# Mutating an antibody against a DUF2442 protein

The target is a DUF2442 domain-containing protein from Hyphomicrobiales: MTTLDIDEGQLQVRSVDVTDDSIIFDMMDGRRIVAPLWWYPRLAKASPEQRAKGEILPFGDAVGWEDIDEYISAKALIIGGAAPGAILPAQAAE

The starting antibody Fv, with heavy (H:) and light (L:) chains each numbered sequentially: VH: QVQLQESGPGLVKPSQTLSLTCSFSGFSLTRPYVAVGWIRQPSGKGLEWLAHINSEDDIYYNPSLKSRLTISKDTSKNQVSLKITSVTAADTAVYFCAHMYLRHASFDYWGQGTLVTVSS VL: DIQMTQSTSSLSASVGDRVTITCRASQSISGYLNWYQQKPGKAVKLLIYYASKLQSGVPSRFSGSGSGTDYTLTISSLQQEDFATYFCQQVVTPNMTFGQGTKLEIK

Predicted starting complex, target first:
């Protein structure tokens, strides 16, 4: 029953930032969506230079990192969930 | 080499459900930037986008038809399926599936299309 | 919905002619526009993406231009194989819409 009823055309990304522990989408409507970087192994393993190359794609509702073959939609970021192969930072410390 | 091929029933009776399958090769719907979409064309008329699905399970439907459409994928078989419920004569068309490159938001490879006729 | 209008449904021309096909959007689409070529019995072919970018393998006689609501596809010197129907498509939102098509016929 908890289907997220989002019109994808309303999920317009204004900017993206990737920090040491987070991925951040600033949305055109003023919201900020923050997700753990560890959800996305390719970004988590990428250099700061590669992380900085996120491009807002046509439709405006997703960001791509071509050099590392990564694609994240705003909808996917809201719904959430770690990608295959993601490792929790606490588990990685072991 | 990217190739797509549509298969469908040819003839469907009104009020029934139309089921279509797109079989493709030369790419995988597990890769980023990739989607597969469905477009139809009634005889002598223009193109109408119906739906698309990407590798992240994002699904998009034409809003005028959304209540009647279901798109799904089977990545292990390199197939995408479309169902259209409660068909009428207005659903008679050639149905295309196409590879979509999301970086350009463009359908850069198309199947040859399959004709579906809705008739009693 | 963003409506795409190709006001000319059919156009006659001769080999060697310069041909321009127009497409108008019901609101600004900021260059998010593709052009396609359709011939009977053949798969549809992408020609132009992002209003003016030529798809790989498409001859350089094809070009696209425009901004805002008004866009054009130009064929600089028409060849025999260019007789086809041409469609524009807006891709501003995932609810993509096509123009009605312009059929280019031999004069």
């Amino acid at each position: 029953m908890t289907t997220l009823d989002i019109d994808e055309g309303q999920l317009q990304v204004r900017s993206v930032d990737v920090t040491d522990d987070s991925i951040i989408f600033d949305m055109m409507d003023g919201r900020r969506i923050v997700a753990p970087l560890w959800w996305y192994p390719r970004l988590a393993k990428a250099s700061p230079e590669q992380r900085a190359k996120g491009e807002i794609l046509p439709f405006g509702d997703a960001v791509g990192w071509e050099d590392i073959d990564e694609y994240i939609s705003a909808k996917a970021l809201i719904i959430g969930g770690a990608a295959p192969g993601a490792i929790l930072p606490a588990q990685a410390a072991e | 080499q990217v190739q797509l091929q549509e298969s469908g029933p040819g003839l469907v009776k009104p009020s029934q459900t139309l089921s279509l399958t797109c079989s493709f090769s030369g790419f995988s719907l597990t890769r980023p930037y990739v989607a597969v979409g469905w477009i139809r064309q009634p005889s002598g008329k223009g193109l109408e986008w119906l739906a698309h699905i990407n590798s992240e399970d994002d699904i998009y439907y034409n809003p005028s038809l959304k209540s009647r459409l279901t798109i799904s994928k089977d990545t292990s078989k390199n197939q995408v399926s479309l169902k259209i419920t409660s068909v009428t004569a207005a659903d008679t068309a050639v149905y295309f599936c196409a590879h979509m490159y999301l970086r350009h938001a463009s359908f850069d490879y198309w199947g040859q299309g399959t004709l579906v006729t809705v008739s009693s | 919905d963003i409506q795409m209008t190709q006001s000319t449904s059919s156009l006659s021309a001769s080999v060697g002619d310069r041909v321009t096909i127009t497409c108008r959007a019901s609101q600004s689409i900021s260059g998010y526009l593709n052009w396609y070529q359709q011939k009977p019995g053949k798969a549809v072919k992408l020609l132009i993406y992002y209003a003016s970018k030529l798809q790989s393998g498409v001859p350089s006689r094809f070009s696209g231009s425009g901004s805002g609501t008004d866009y054009t596809l130009t064929i600089s010197s028409l060849q025999q194989e260019d007789f086809a129907t041409y469609f524009c498509q807006q891709v501003v939102t995932p609810n993509m819409t096509f123009g009605q098509g312009t059929k280019l016929e031999i004069k």

Every structure here is computed, and every binding outcome is inferred from those models rather than measured.

## Trial 1: L:P94M

Does L:P94M push the binder's affinity up or down?

Prediction: Neither, it seems. In CDR-L3, L:Pro94 rests against target Phe59. The longer methionine keeps that contact and also reaches target Asp61, to no evident benefit. The starting design remains the running best.

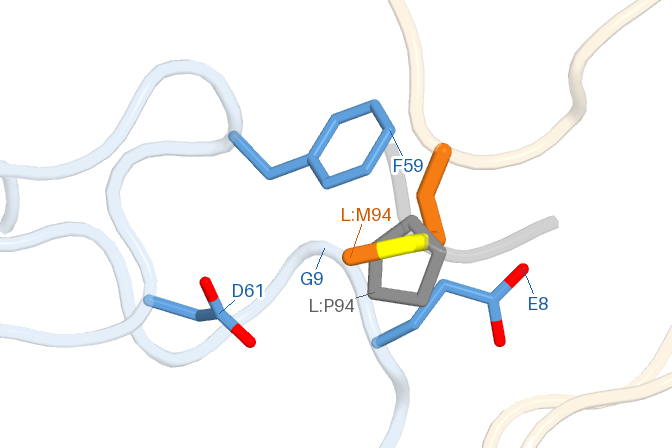
L:P94M beside target Phe59 and Asp61, with the old side chain gray, the new one orange and target residues blue. Throughout, dashed lines are the polar contacts of just the one model drawn; only those that persist from model to model count as bonds in the text.

## Trial 2: H:H52M/A105F

Could H:H52M/A105F weaken the interaction with the target?

Prediction: Yes, it likely does. H:His52 and H:Ala105 both lie against target Phe59, and the alanine also meets Pro58 in the same loop. Phenylalanine may be too bulky there, but the mutant cannot be placed reliably on the target, so the cause is uncertain. Both mutations are dropped.

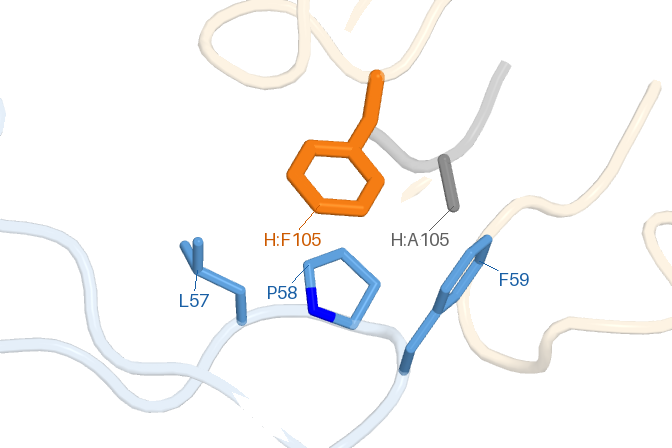
H:A105F with target Leu57, Pro58 and Phe59.

## Trial 3: H:H104Y

Does H:H104Y weaken binding?

Prediction: No, it strengthens it greatly. At this CDR-H3 position, histidine and tyrosine alike only graze target Pro58, so direct contact does not explain the gain. Nearby, H:Tyr101 gains a hydrogen bond to target Glu66, suggesting that the loop settles differently. This becomes the running best.

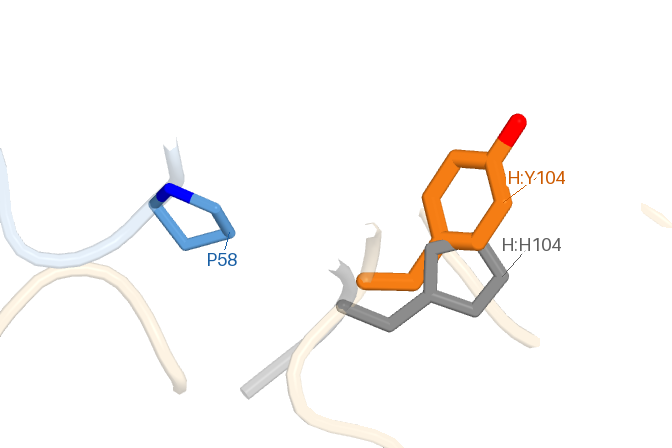
H:H104Y with target Pro58.

## Trial 4: H:Y33L/D58S

Which way would you expect H:Y33L/D58S to move affinity?

Prediction: Up. In CDR-H1, H:Tyr33 spreads over target Leu57 and the strand residues from Gly64 to Glu70. Leucine gives up a backbone hydrogen bond and fits against target Leu57, Glu66 and Tyr71. In CDR-H2, H:Ser58 hydrogen-bonds to target Tyr71, whereas the aspartate bonded to Ser73. Shedding negative charge near an acidic surface may help, though neither mutation is isolated. Both are carried forward.

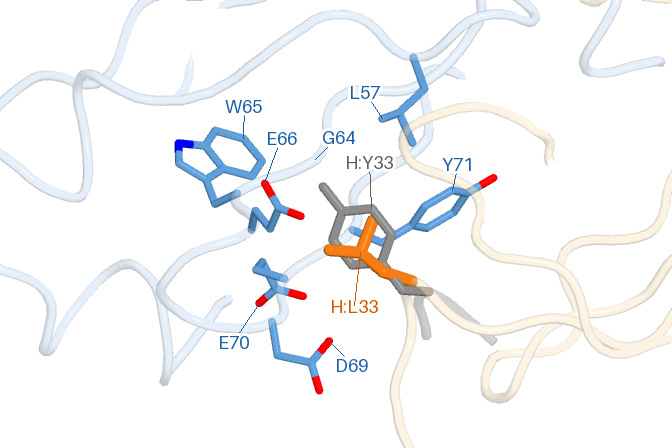
H:Y33L with target Leu57, Glu66, Tyr71 and their neighbors.

## Trial 5: H:Y101K

Could H:Y101K loosen the interaction?

Prediction: Unlikely; it should stay similar. H:Tyr101 leans on target Glu66 and hydrogen-bonds to it, while lysine finds no lasting partner despite its opposite charge. That bond appears dispensable. The running best is unchanged.

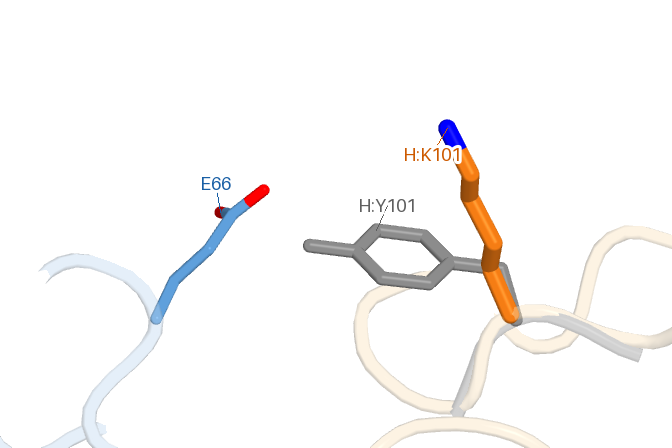
H:Y101K with target Glu66.

## Trial 6: H:R31K/R103S

Does H:R31K/R103S weaken binding?

Prediction: Yes, severely. H:Arg31 forms a salt bridge with target Asp69, and H:Arg103 forms one with target Glu55. Both bridges vanish, and the replacements only brush the surface. Losing these charge pairs with nothing in return probably explains the drop. The arginines stay.

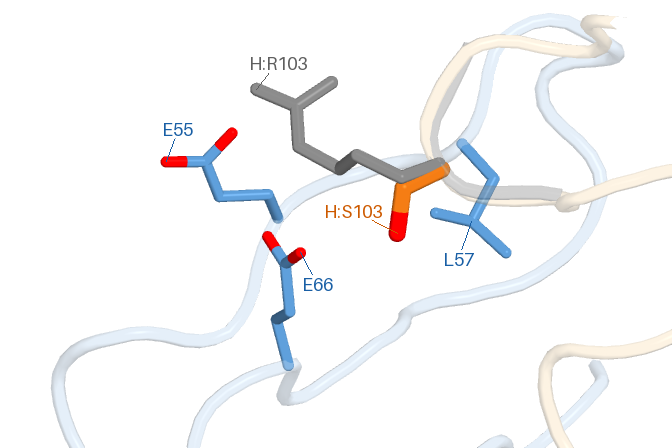
H:R103S with target Glu55, Leu57 and Glu66.

## Trial 7: H:S58K/L:P94T

In your view, does H:S58K/L:P94T push affinity up or down?

Prediction: Down. H:Lys58 gains a salt bridge with target Glu8 but loses serine's hydrogen bond to target Tyr71. L:Thr94 scarcely reaches target Phe59, whereas proline sat against it and Gly9. The new bridge apparently fails to repay these losses, and neither mutation is kept.

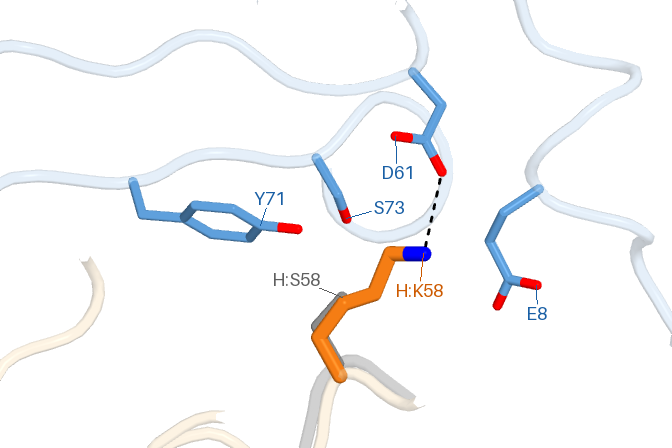
H:S58K with target Glu8, Asp61, Tyr71 and Ser73.

## Trial 8: H:E56S/L:Y32F

Could H:E56S/L:Y32F weaken the interaction?

Prediction: Unlikely; it should change little. In CDR-H2, H:Glu56 sits near the like charge of target Glu70. Serine removes that repulsion but makes no stable contact. In CDR-L1, L:Phe32 covers target Pro58 as tyrosine did, suggesting the hydroxyl matters little. The running best stands.

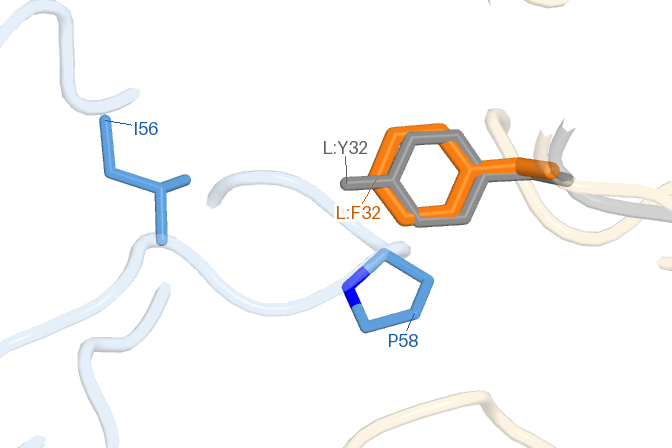
L:Y32F with target Ile56 and Pro58.

## Trial 9: L:V91F

Does L:V91F weaken binding?

Prediction: Yes, it does. L:Val91 skims target Pro58 and Phe59, and phenylalanine presses more fully on Pro58. However, H:Leu33 loses target Leu57 and H:Arg31 fits less closely against target Asp69, so the ring may shift the binder. Valine stays.

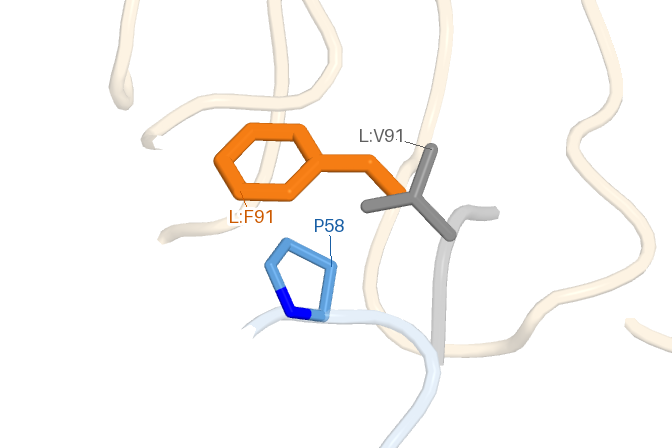
L:V91F with target Pro58.

## Trial 10: H:L33W/L:T93S

Would H:L33W/L:T93S send affinity up or down?

Prediction: Down, by a lot. H:Trp33 keeps leucine's contacts with target Leu57 and Tyr71 and hydrogen-bonds to target Asp69, but H:Arg31 loses its salt bridge to that aspartate. The large indole may displace its neighbors. L:Ser93, like the threonine, hardly meets the target, making tryptophan the likelier cause. The pair is discarded.

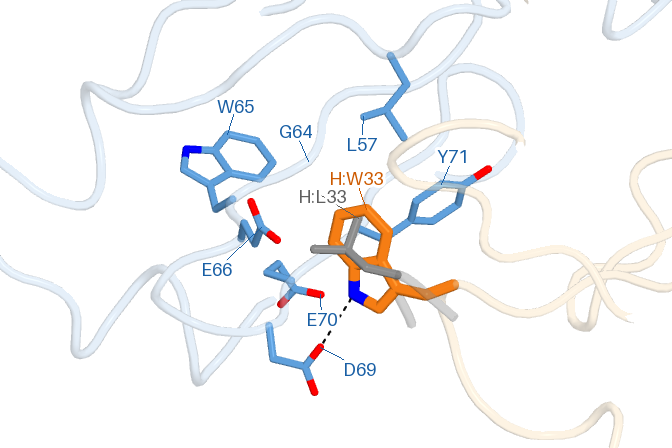
H:L33W with target Leu57, Asp69, Tyr71 and their neighbors.

## Trial 11: H:H52W/L:T93F

Could H:H52W/L:T93F weaken the hold on the target?

Prediction: Unlikely; it should be about the same. H:Trp52 loses histidine's close fit to target Phe59, while L:Phe93 turns a marginal contact into packing with target Gly9, Gln12 and Phe59. The effects may cancel. Neither mutation is adopted.

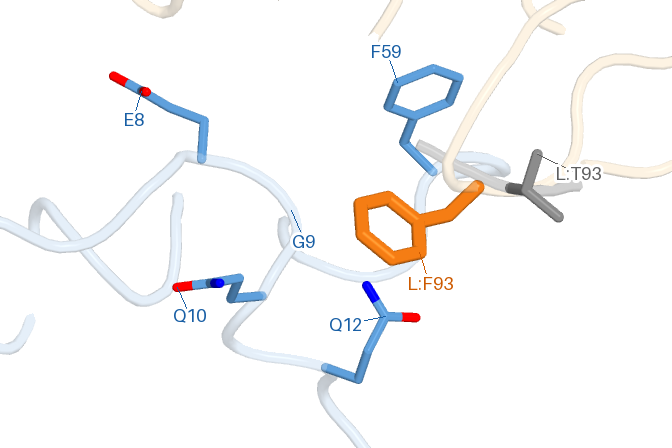
L:T93F with target Gly9, Gln12 and Phe59.

## Trial 12: H:E56K/L:P94S

Does H:E56K/L:P94S weaken binding?

Prediction: No, it strengthens it. H:Lys56 turns the repulsion with target Glu70 into a salt bridge and hydrogen-bonds to the backbone of target Tyr71. L:Ser94 keeps proline's contact with target Phe59 but not Gly9. The charge reversal is the more plausible contributor, although it is not tested alone. Both mutations enter the running best.

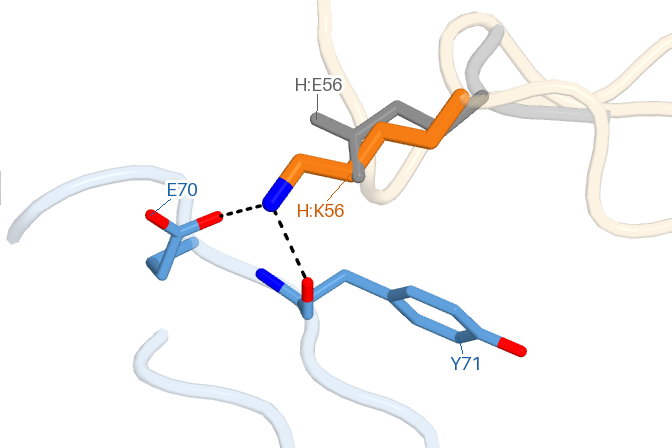
H:E56K with target Glu70 and Tyr71.

## Trial 13: H:R31K/R103Y

Do you expect H:R31K/R103Y to raise or lower affinity?

Prediction: Neither, apparently. The bridges to target Asp69 and Glu55 disappear, as in trial 6. This time H:Lys31 stays against Asp69, and H:Tyr103 lies across target Glu55, Leu57, Gly64 and Glu66. A broad ring may compensate where serine cannot, though the two backgrounds differ. The running best keeps its arginines.

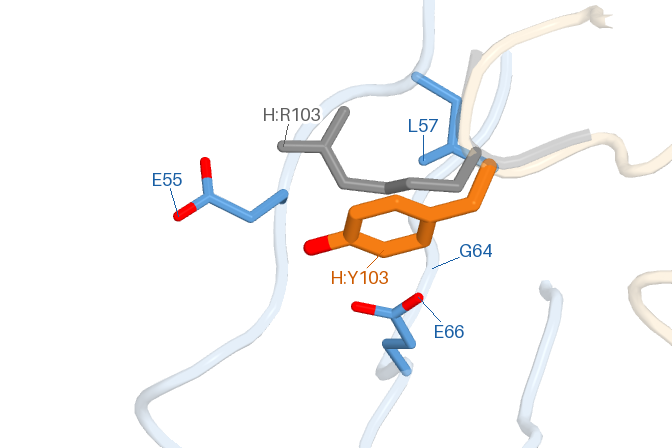
H:R103Y with target Glu55, Leu57, Gly64 and Glu66.

## Trial 14: H:K56R/L:S94R

Could H:K56R/L:S94R weaken the interaction?

Prediction: Unlikely; it should stay similar. H:Arg56 preserves lysine's bonds to target Glu70 and Tyr71 but approaches the positive target Arg42. L:Arg94 still meets target Phe59 and adds a salt bridge with target Asp7. Repulsion may offset attraction, and the pair is not retained.

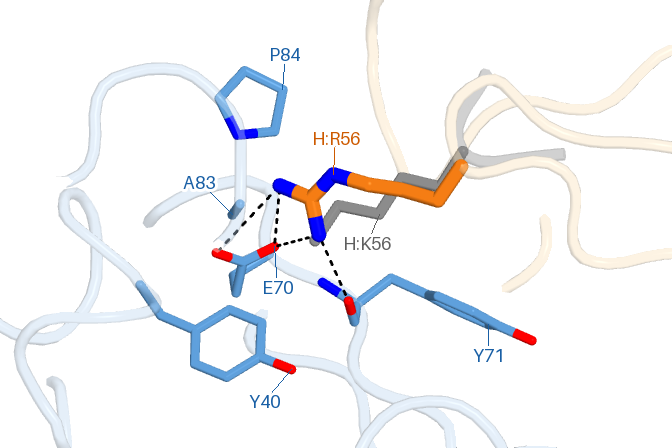
H:K56R with target Tyr40, Glu70 and Tyr71.

## Trial 15: H:L33K/Y60H

Does H:L33K/Y60H weaken binding?

Prediction: Yes, it does. H:Lys33 bridges to target Glu66 but gives up leucine's packing with target Leu57 and Tyr71. In CDR-H2, the smaller H:His60 holds target Phe59 and Asp61 yet loses tyrosine's reach to target Glu8 and Tyr71. Either loss could be responsible. The running best is unchanged.

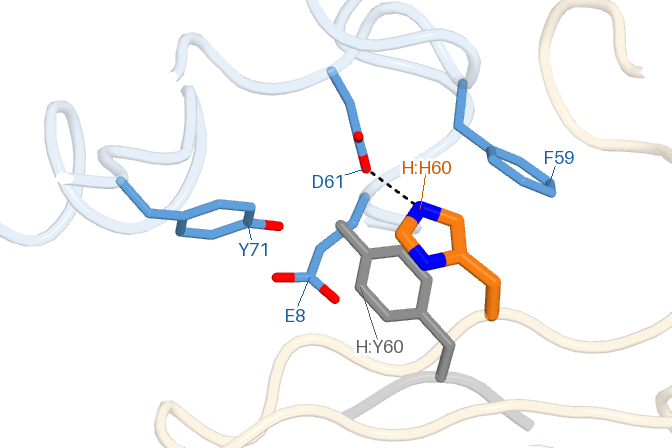
H:Y60H with target Glu8, Phe59, Asp61 and Tyr71.

## Trial 16: H:L33D

Does H:L33D push affinity up or down?

Prediction: Sharply down. Aspartate loses leucine's contacts with target Leu57 and Glu66 and puts negative charge beside target Asp69. H:Ser58 also loses its hydrogen bond to target Tyr71. Repulsion and lost hydrophobic packing probably act together. Leucine stays.

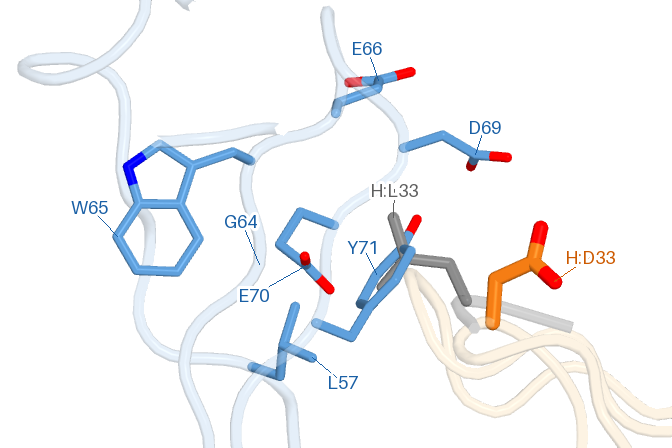
H:L33D with target Leu57, Glu66, Asp69 and Tyr71.

## What this target wants from a binder

The best design overall carries H:Y33L/E56K/D58S/H104Y and L:P94S, and is predicted to bind far better than the start: VH: QVQLQESGPGLVKPSQTLSLTCSFSGFSLTRPLVAVGWIRQPSGKGLEWLAHINSKDSIYYNPSLKSRLTISKDTSKNQVSLKITSVTAADTAVYFCAHMYLRYASFDYWGQGTLVTVSS VL: DIQMTQSTSSLSASVGDRVTITCRASQSISGYLNWYQQKPGKAVKLLIYYASKLQSGVPSRFSGSGSGTDYTLTISSLQQEDFATYFCQQVVTSNMTFGQGTKLEIK

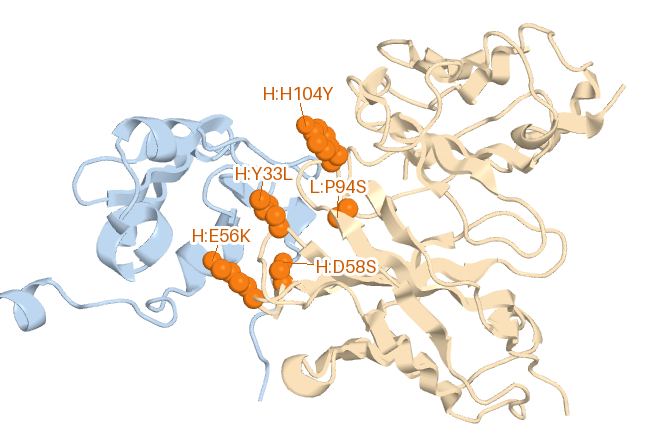
The final complex, with the target pale blue, the binder pale orange and the mutated side chains as orange spheres.

The predictions favor close packing on the target's Leu57–Phe59 loop and Tyr71, with positive side chains facing the surrounding acids. H:Arg31 pairs with target Asp69, H:Lys56 with Glu70 and H:Arg103 with Glu55, though a tyrosine at H:103 appears tolerable.

Around target Tyr71, they favor the medium-sized hydrophobic H:Leu33, with hydrogen bonds from the small H:Ser58 and the longer H:Tyr60. Target Pro58 and Phe59 are cradled by H:His52, H:Tyr60, H:Ala105, L:Tyr32, L:Met96 and the fairly permissive L:94. Tyrosine is strongly preferred to histidine at H:104 despite little direct contact.

The predictions disfavor aspartate at H:33 and phenylalanine at L:91. Paired mutations also caution against tryptophan or lysine at H:33, lysine at H:58, a small residue at H:103 and bulk at H:105. A new salt bridge seems a poor trade when it costs existing packing or hydrogen bonds.